The target is a WYL domain-containing protein from a marine sediment metagenome, and the sequence used here may represent a single domain. Its binding site combines strand residues W47, Q49, Y66, V68 and G69 with loop residues I29, G70, T72 to P77, L93 to T96 and K101. All structures and binding effects are computed, and none of these binders has been made or tested.

Target sequence: MKLYNIASSLILEVASRNDIMDGMHQRRIMELYYDDDEDPGGKGRRWIQMYCYGISKAGNDVVRVYQVGGDTKTIQPGWKLFRVDRMNNLRKLSGTFDESKPLFNPNGDKDMINIHYITQFDN

Starting design, a 67-residue minibinder with two helices: DEEDEDEEEDEELEELRRRGNRIFDALFRLAEEFAEDGNISGYNAVMRIKDSLREVVERLAEELRRQ

Each mutant is built on and compared with the working design, the best one so far. Replacements are always in the binder.

The first mutant is D25->N + K50->L + E58->K. D25 rests on target W47 and hydrogen-bonds to the target backbone at G70, K50 bonds to that backbone at V68, and E58 grazes target Q76. Predicted affinity increases, and the mutant becomes the working design. N25 keeps the aspartate's contacts and also packs against target G70, while L50 loses its hydrogen bond and K58 makes no lasting contact. A neutral amide may suit the backbone carbonyls near position 25, although no replacement is isolated.

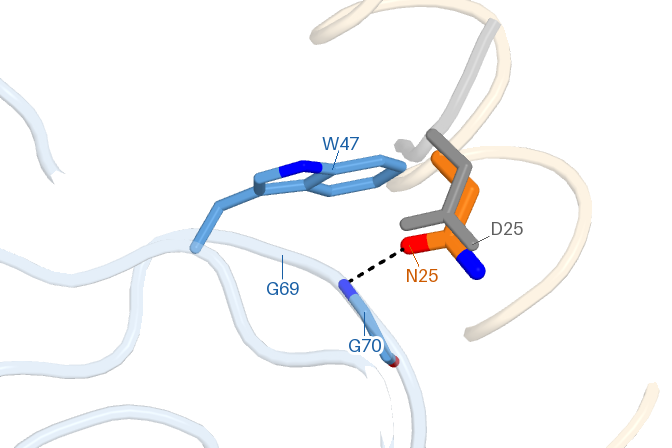
D25->N beside target W47, G69 and G70, with the old side chain gray, the new one orange and the target blue, as in all close-ups. Each close-up shows one of several predicted models, with close polar atoms joined by dashes; the text counts only contacts that most of the models share.

In R17->K + E32->R + E62->F, R17 lies along target K73, T74 and I75, and E62 is free of the target. E32 packs on target L93 and S94 and hydrogen-bonds to the backbone of S94 and G95. The combination is predicted to be very harmful, and no reliable pose emerges. Arginine cannot accept hydrogen bonds as glutamate does, so position 32 is a plausible cause.

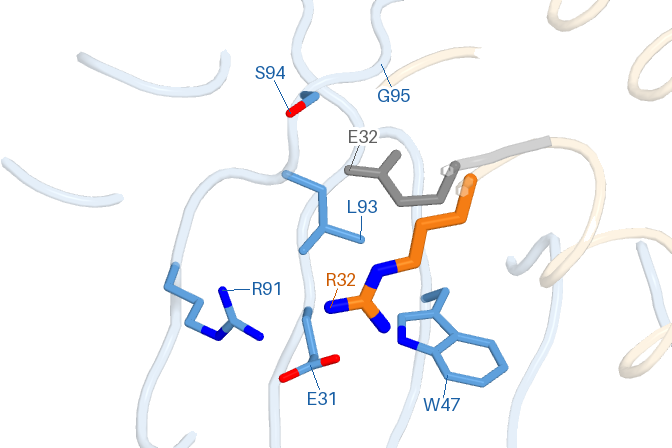
E32->R with target E31, W47, R91, L93, S94 and G95.

F24->I + N25->Q + R29->F alters the middle of helix 1. F24 brushes target P77, N25 meets target W47 and G70, and R29 lies on W47 near the like charge of target R45. Predicted affinity decreases sharply, and the binder cannot be placed with confidence. The longer glutamine may overshoot the backbone bond, but the other replacements could equally be responsible.

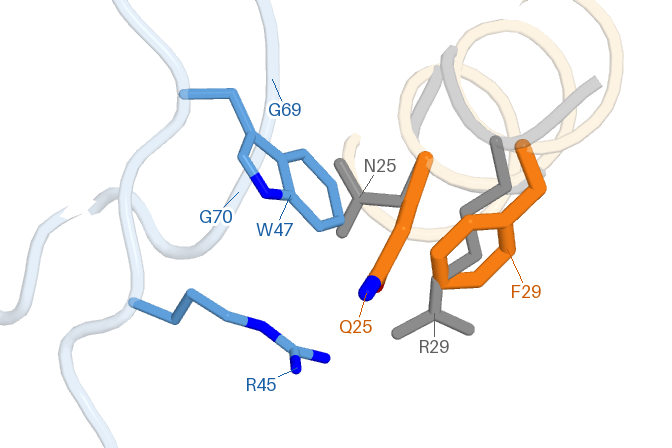
N25->Q and R29->F laid onto the earlier design's pose, with target R45, W47, G69 and G70.

V56->A changes a helix 2 residue that has no steady contact with the target. It is predicted to be harmful. A56 also stays clear of the target, so contacts do not explain the result; the smaller side chain may weaken packing between the binder's helices.

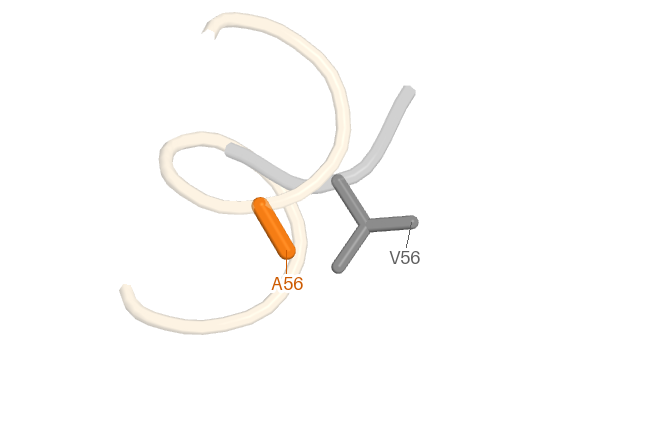
V56->A, with no target residue near enough to draw.

E32->F + D51->E + R54->G involves both helices. E32 holds the target loop from L93 to G95, D51 forms a salt bridge with target K101, and R54 packs on target P77 and bonds to the backbone of target V68. A large decrease in predicted affinity follows, with no dependable pose. Neither phenylalanine nor glycine can supply the side-chain hydrogen bonds, and glycine may also loosen the helix.

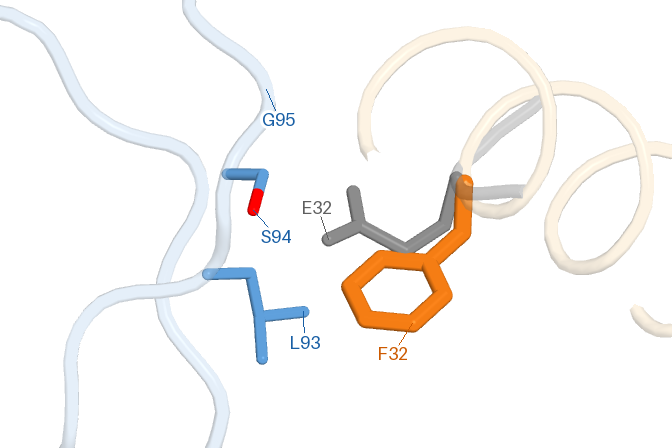
E32->F beside target L93, S94 and G95.

In R17->M + F28->D + L50->W, R17 lines target K73 to I75 and L50 just reaches target V68. F28 sits in a hydrophobic patch formed by target I29, W47, V68 and L93. This mutant is predicted to be very harmful, and its placement is uncertain. Burying a carboxylate in that patch would be costly, and tryptophan may be too bulky at position 50.

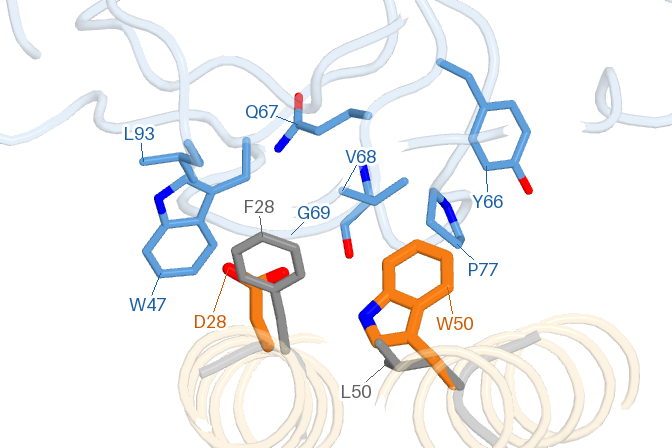
F28->D and L50->W laid onto the earlier design's pose, with target W47, Y66 to G69, P77 and L93.

L13->M + A35->S + D51->E makes conservative changes. L13 grazes target I75, A35 packs on target S94, and D51 pairs with target K101. Predicted affinity decreases. M13 loses touch with the target, but S35 hydrogen-bonds to S94, and E51 keeps the salt bridge while packing on and bonding to target Y66. The contacts offer little explanation, though new polar bonds may not repay the cost of shedding water.

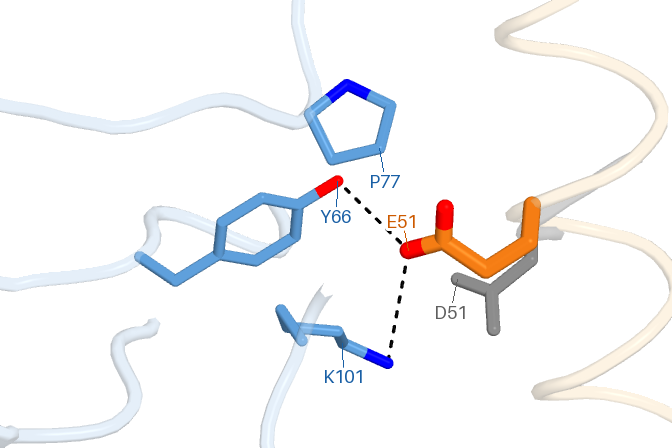
D51->E with target Y66, P77 and K101.

L16->F + Y43->H + A61->E addresses opposite ends of the site. L16 and A61 both pack on target I75, while Y43 rests on target G95 and bonds to the backbone of target T96. Predicted affinity increases greatly, and this becomes the working design. H43 and E61 preserve their predecessors' contacts, whereas F16 only skims I75. The pose shifts: binder N21 gains a bond to the backbone of target T72, L50 packs on target P77, and R17 leaves target K73. The gain may come from this reseating, and it cannot be assigned to any one replacement.

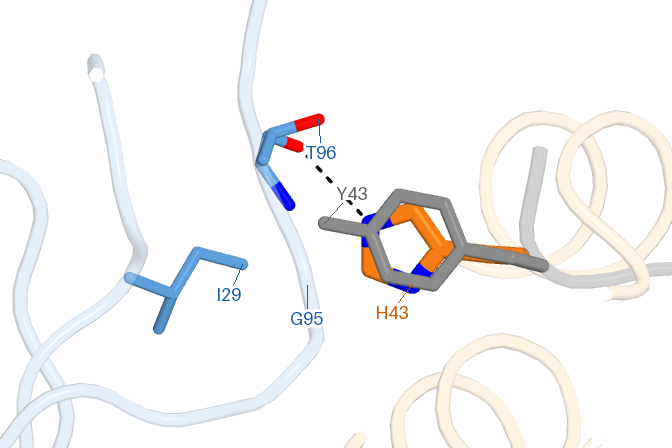
Y43->H beside target I29, G95 and T96.

L50->S replaces the leucine that now packs on target P77. The change is predicted to be helpful and is carried into the working design. S50 makes only glancing contact with P77, so added packing is not the reason. A small polar residue may fit this spot with less crowding or remain better hydrated.

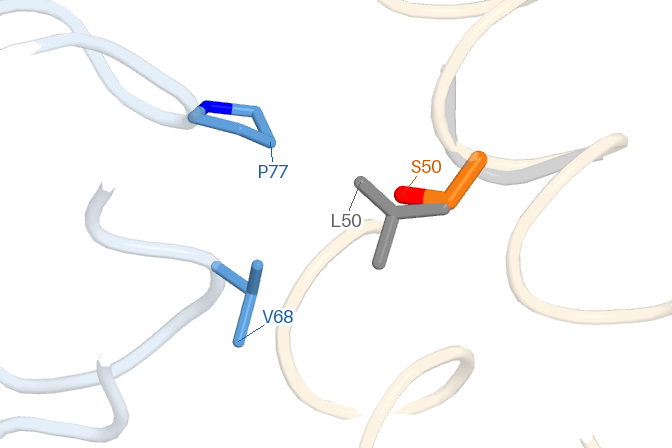
L50->S with target V68 and P77.

F24->I exchanges the ring that packs on target P77 for a branched chain. Predicted affinity decreases. I24 merely brushes target V68, G69 and I75, and the pose shifts. Binder K58 gains contact with target Q76, but N21 loses its packing on Q76, N25 its bond to Q76, and R54 its bond to the backbone of target P77. The flat ring against proline probably helps position these polar neighbors.

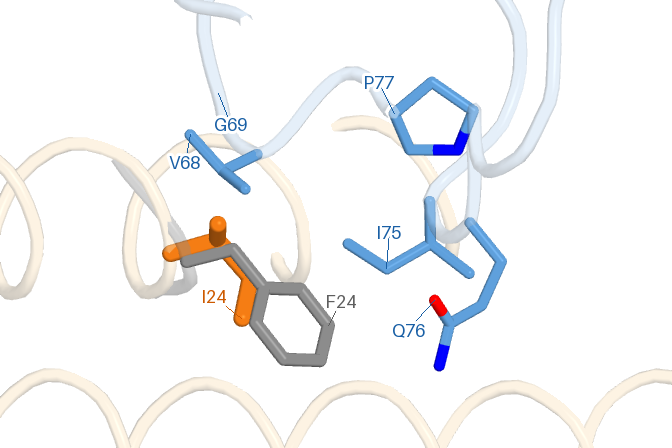
F24->I with target V68, G69, I75, Q76 and P77.

In N25->D + F28->Y + E36->D, N25 packs on target W47 and bonds to target G70 and Q76, F28 fills the hydrophobic patch, and E36 grazes target S94. The set is predicted to be very harmful. D25 retains its contacts and D36 bonds to S94, but Y28 keeps only target V68. Binder N21 moves from target T72 to T74, I75 and Q76, and E61 leaves I75. The likeliest reading is that the patch accommodates the added hydroxyl poorly.

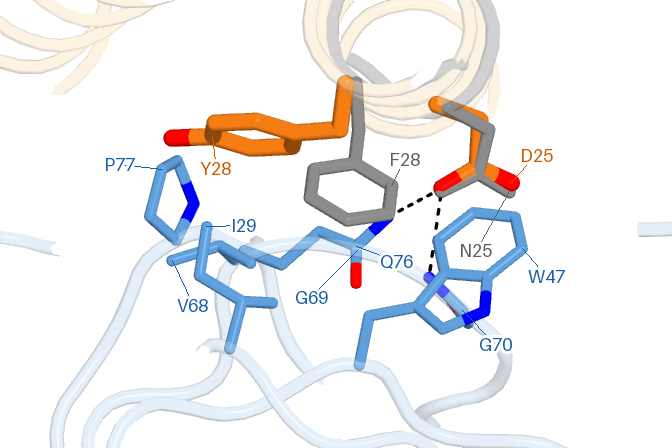
F28->Y and N25->D with target I29, W47, V68 to G70, Q76 and P77.

F24->W + F28->Y + M47->V changes a hydrophobic cluster in which F24 rests on target P77, F28 occupies the patch, and binder M47 packs on target V68. Predicted affinity decreases steeply, and no trustworthy pose is found. The enlarged rings may crowd the interface, while valine lacks methionine's reach.

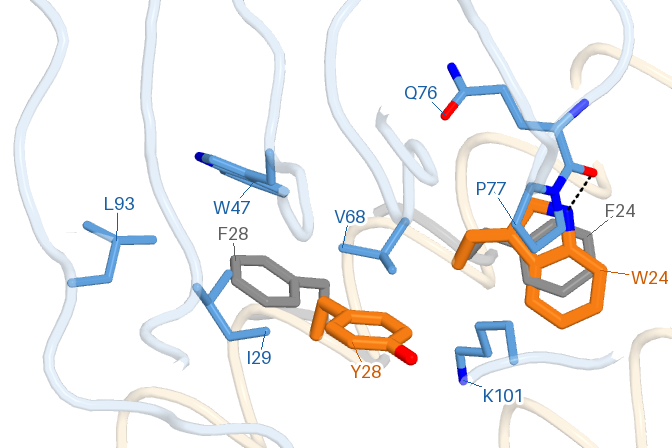
F28->Y and F24->W with target I29, W47, V68, Q76, P77, L93 and K101.

F28->V + E33->A + L60->R combines the patch residue with two that have no steady target contact. It is predicted to be harmless, with about the same affinity, and the working design is unchanged. V28 packs on target W47 and V68 but not I29 or L93, and binder E61 loses target I75. A33 and R60 stay off the target. A smaller nonpolar residue thus appears tolerable at position 28, unless the accompanying replacements offset a loss.

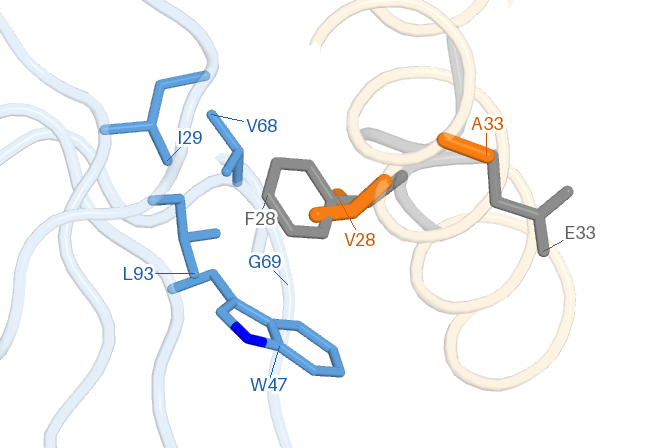
F28->V and E33->A with target I29, W47, V68, G69 and L93.

F24->I + F28->V + E33->A removes the rings from target P77 and from the patch, along with the noncontacting E33. Here predicted affinity decreases. I24 barely reaches target V68, and V28 keeps only target W47. Binder M47 gains target I29, but N21 loses its packing on target Q76 and E61 leaves target I75. Since F24->I is also unfavorable alone, it probably accounts for much of the loss.

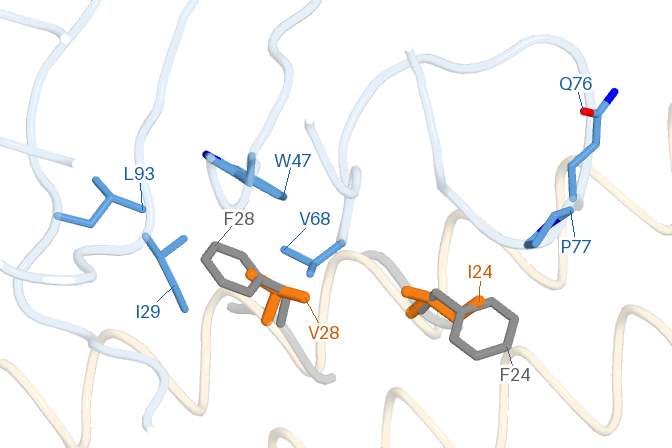
F28->V and F24->I with target I29, W47, V68, Q76, P77 and L93.

In F28->K + E36->D + R54->N, F28 covers the patch, E36 lightly touches target S94, and R54 packs on target P77 and bonds to its backbone. The mutant is predicted to be very harmful, leaving the binding pose unresolved. Lysine would bring a charge into the nonpolar patch, and asparagine is probably too short to stand in for arginine.

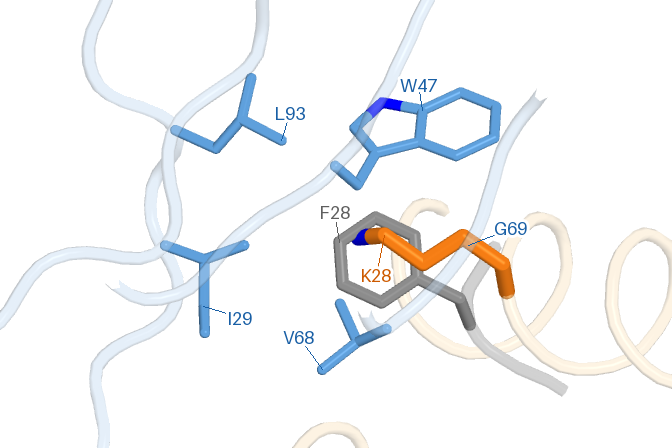
F28->K among target I29, W47, V68, G69 and L93.

N25->D + L53->F + R54->G changes the partner of target W47, G70 and Q76, the noncontacting L53, and the arginine that holds target P77. Predicted affinity decreases. D25 keeps its contacts, F53 makes none that persist, and G54 hardly touches P77. In the shifted pose, binder R17 packs on target I75, and N21 trades its bond to the target backbone at T72 for bonds at T74 and Q76. Loss of the arginine is a likely contributor, though the added charge at position 25 may also matter.

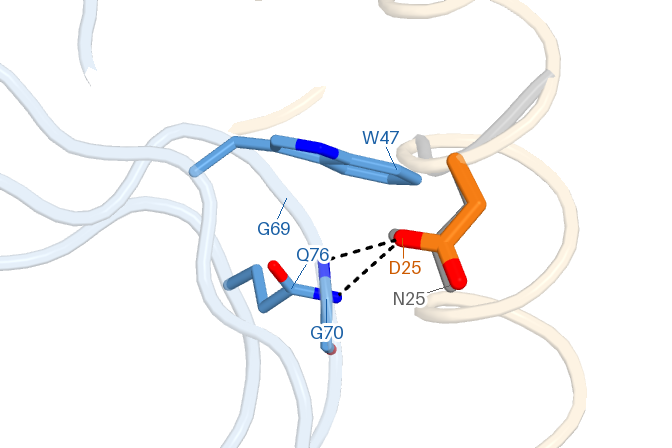
N25->D with target W47, G69, G70 and Q76.

In E3->K + E32->Q + E36->G, E3 lies in a loop without steady target contact, E32 grips target L93 to G95, and E36 skims target S94. The replacements are together predicted to be harmful. K3 and G36 change little at the interface, but Q32 loses the backbone bonds and packs only on target L93. This suggests that the loop prefers a carboxylate, a stronger acceptor than an amide, although glycine may also destabilize helix 1.

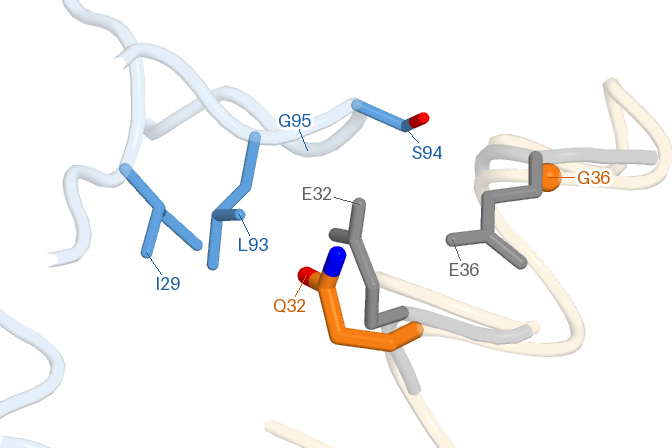
E32->Q and E36->G with target I29, L93, S94 and G95.

A35->L + E36->G + S50->M alters A35, which packs on target S94, and E36 and S50, which graze target S94 and P77 respectively. Predicted affinity decreases substantially, and the model settles on no reliable pose. Leucine and methionine may be too large for places occupied by small side chains, but their effects cannot be separated from that of glycine.

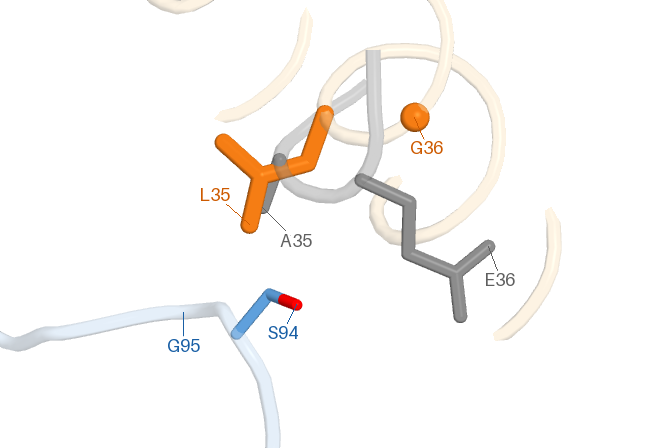
A35->L and E36->G beside target S94 and G95.

The best design overall is the one reached with L50->S. It differs from the start by L16->F + D25->N + Y43->H + K50->S + E58->K + A61->E. Its predicted affinity is far higher, and its interface is modelled with confidence.

Final design: DEEDEDEEEDEELEEFRRRGNRIFNALFRLAEEFAEDGNISGHNAVMRISDSLREVVKRLEEELRRQ

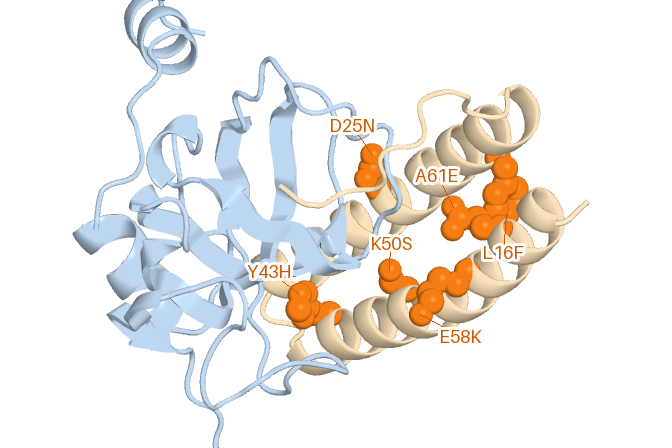
The whole final complex, with the target pale blue, the binder pale orange and side chains that differ from the start as orange spheres.

The predictions favor a binder with a nonpolar center flanked by hydrogen bonds to the target's loops. At the center, binder F28 covers target I29, W47, V68 and L93, supported by binder R29 on W47 and binder M47 on V68. Valine may suffice at position 28, whereas every mutant with a charge or tyrosine there fares much worse. Position 24 favors phenylalanine over isoleucine against target P77.

On one flank, the favored arrangement has the short amides of N21 and N25 bonding to target T72, G70 and Q76, the long R54 reaching target P77, and E61 lying on target I75. On the other, the E32 carboxylate binds the backbone of target S94 and G95, with the small A35 on S94 and H43 on G95. D51 supplies an acid for target K101, and position 50 favors serine over leucine.

The predictions argue against losing the E32 carboxylate or the R54 side chain, adding bulk at positions 35 and 50, and placing glycine in the helices, although this evidence comes mostly from combined replacements. They also favor keeping V56, which matters despite lying away from the target.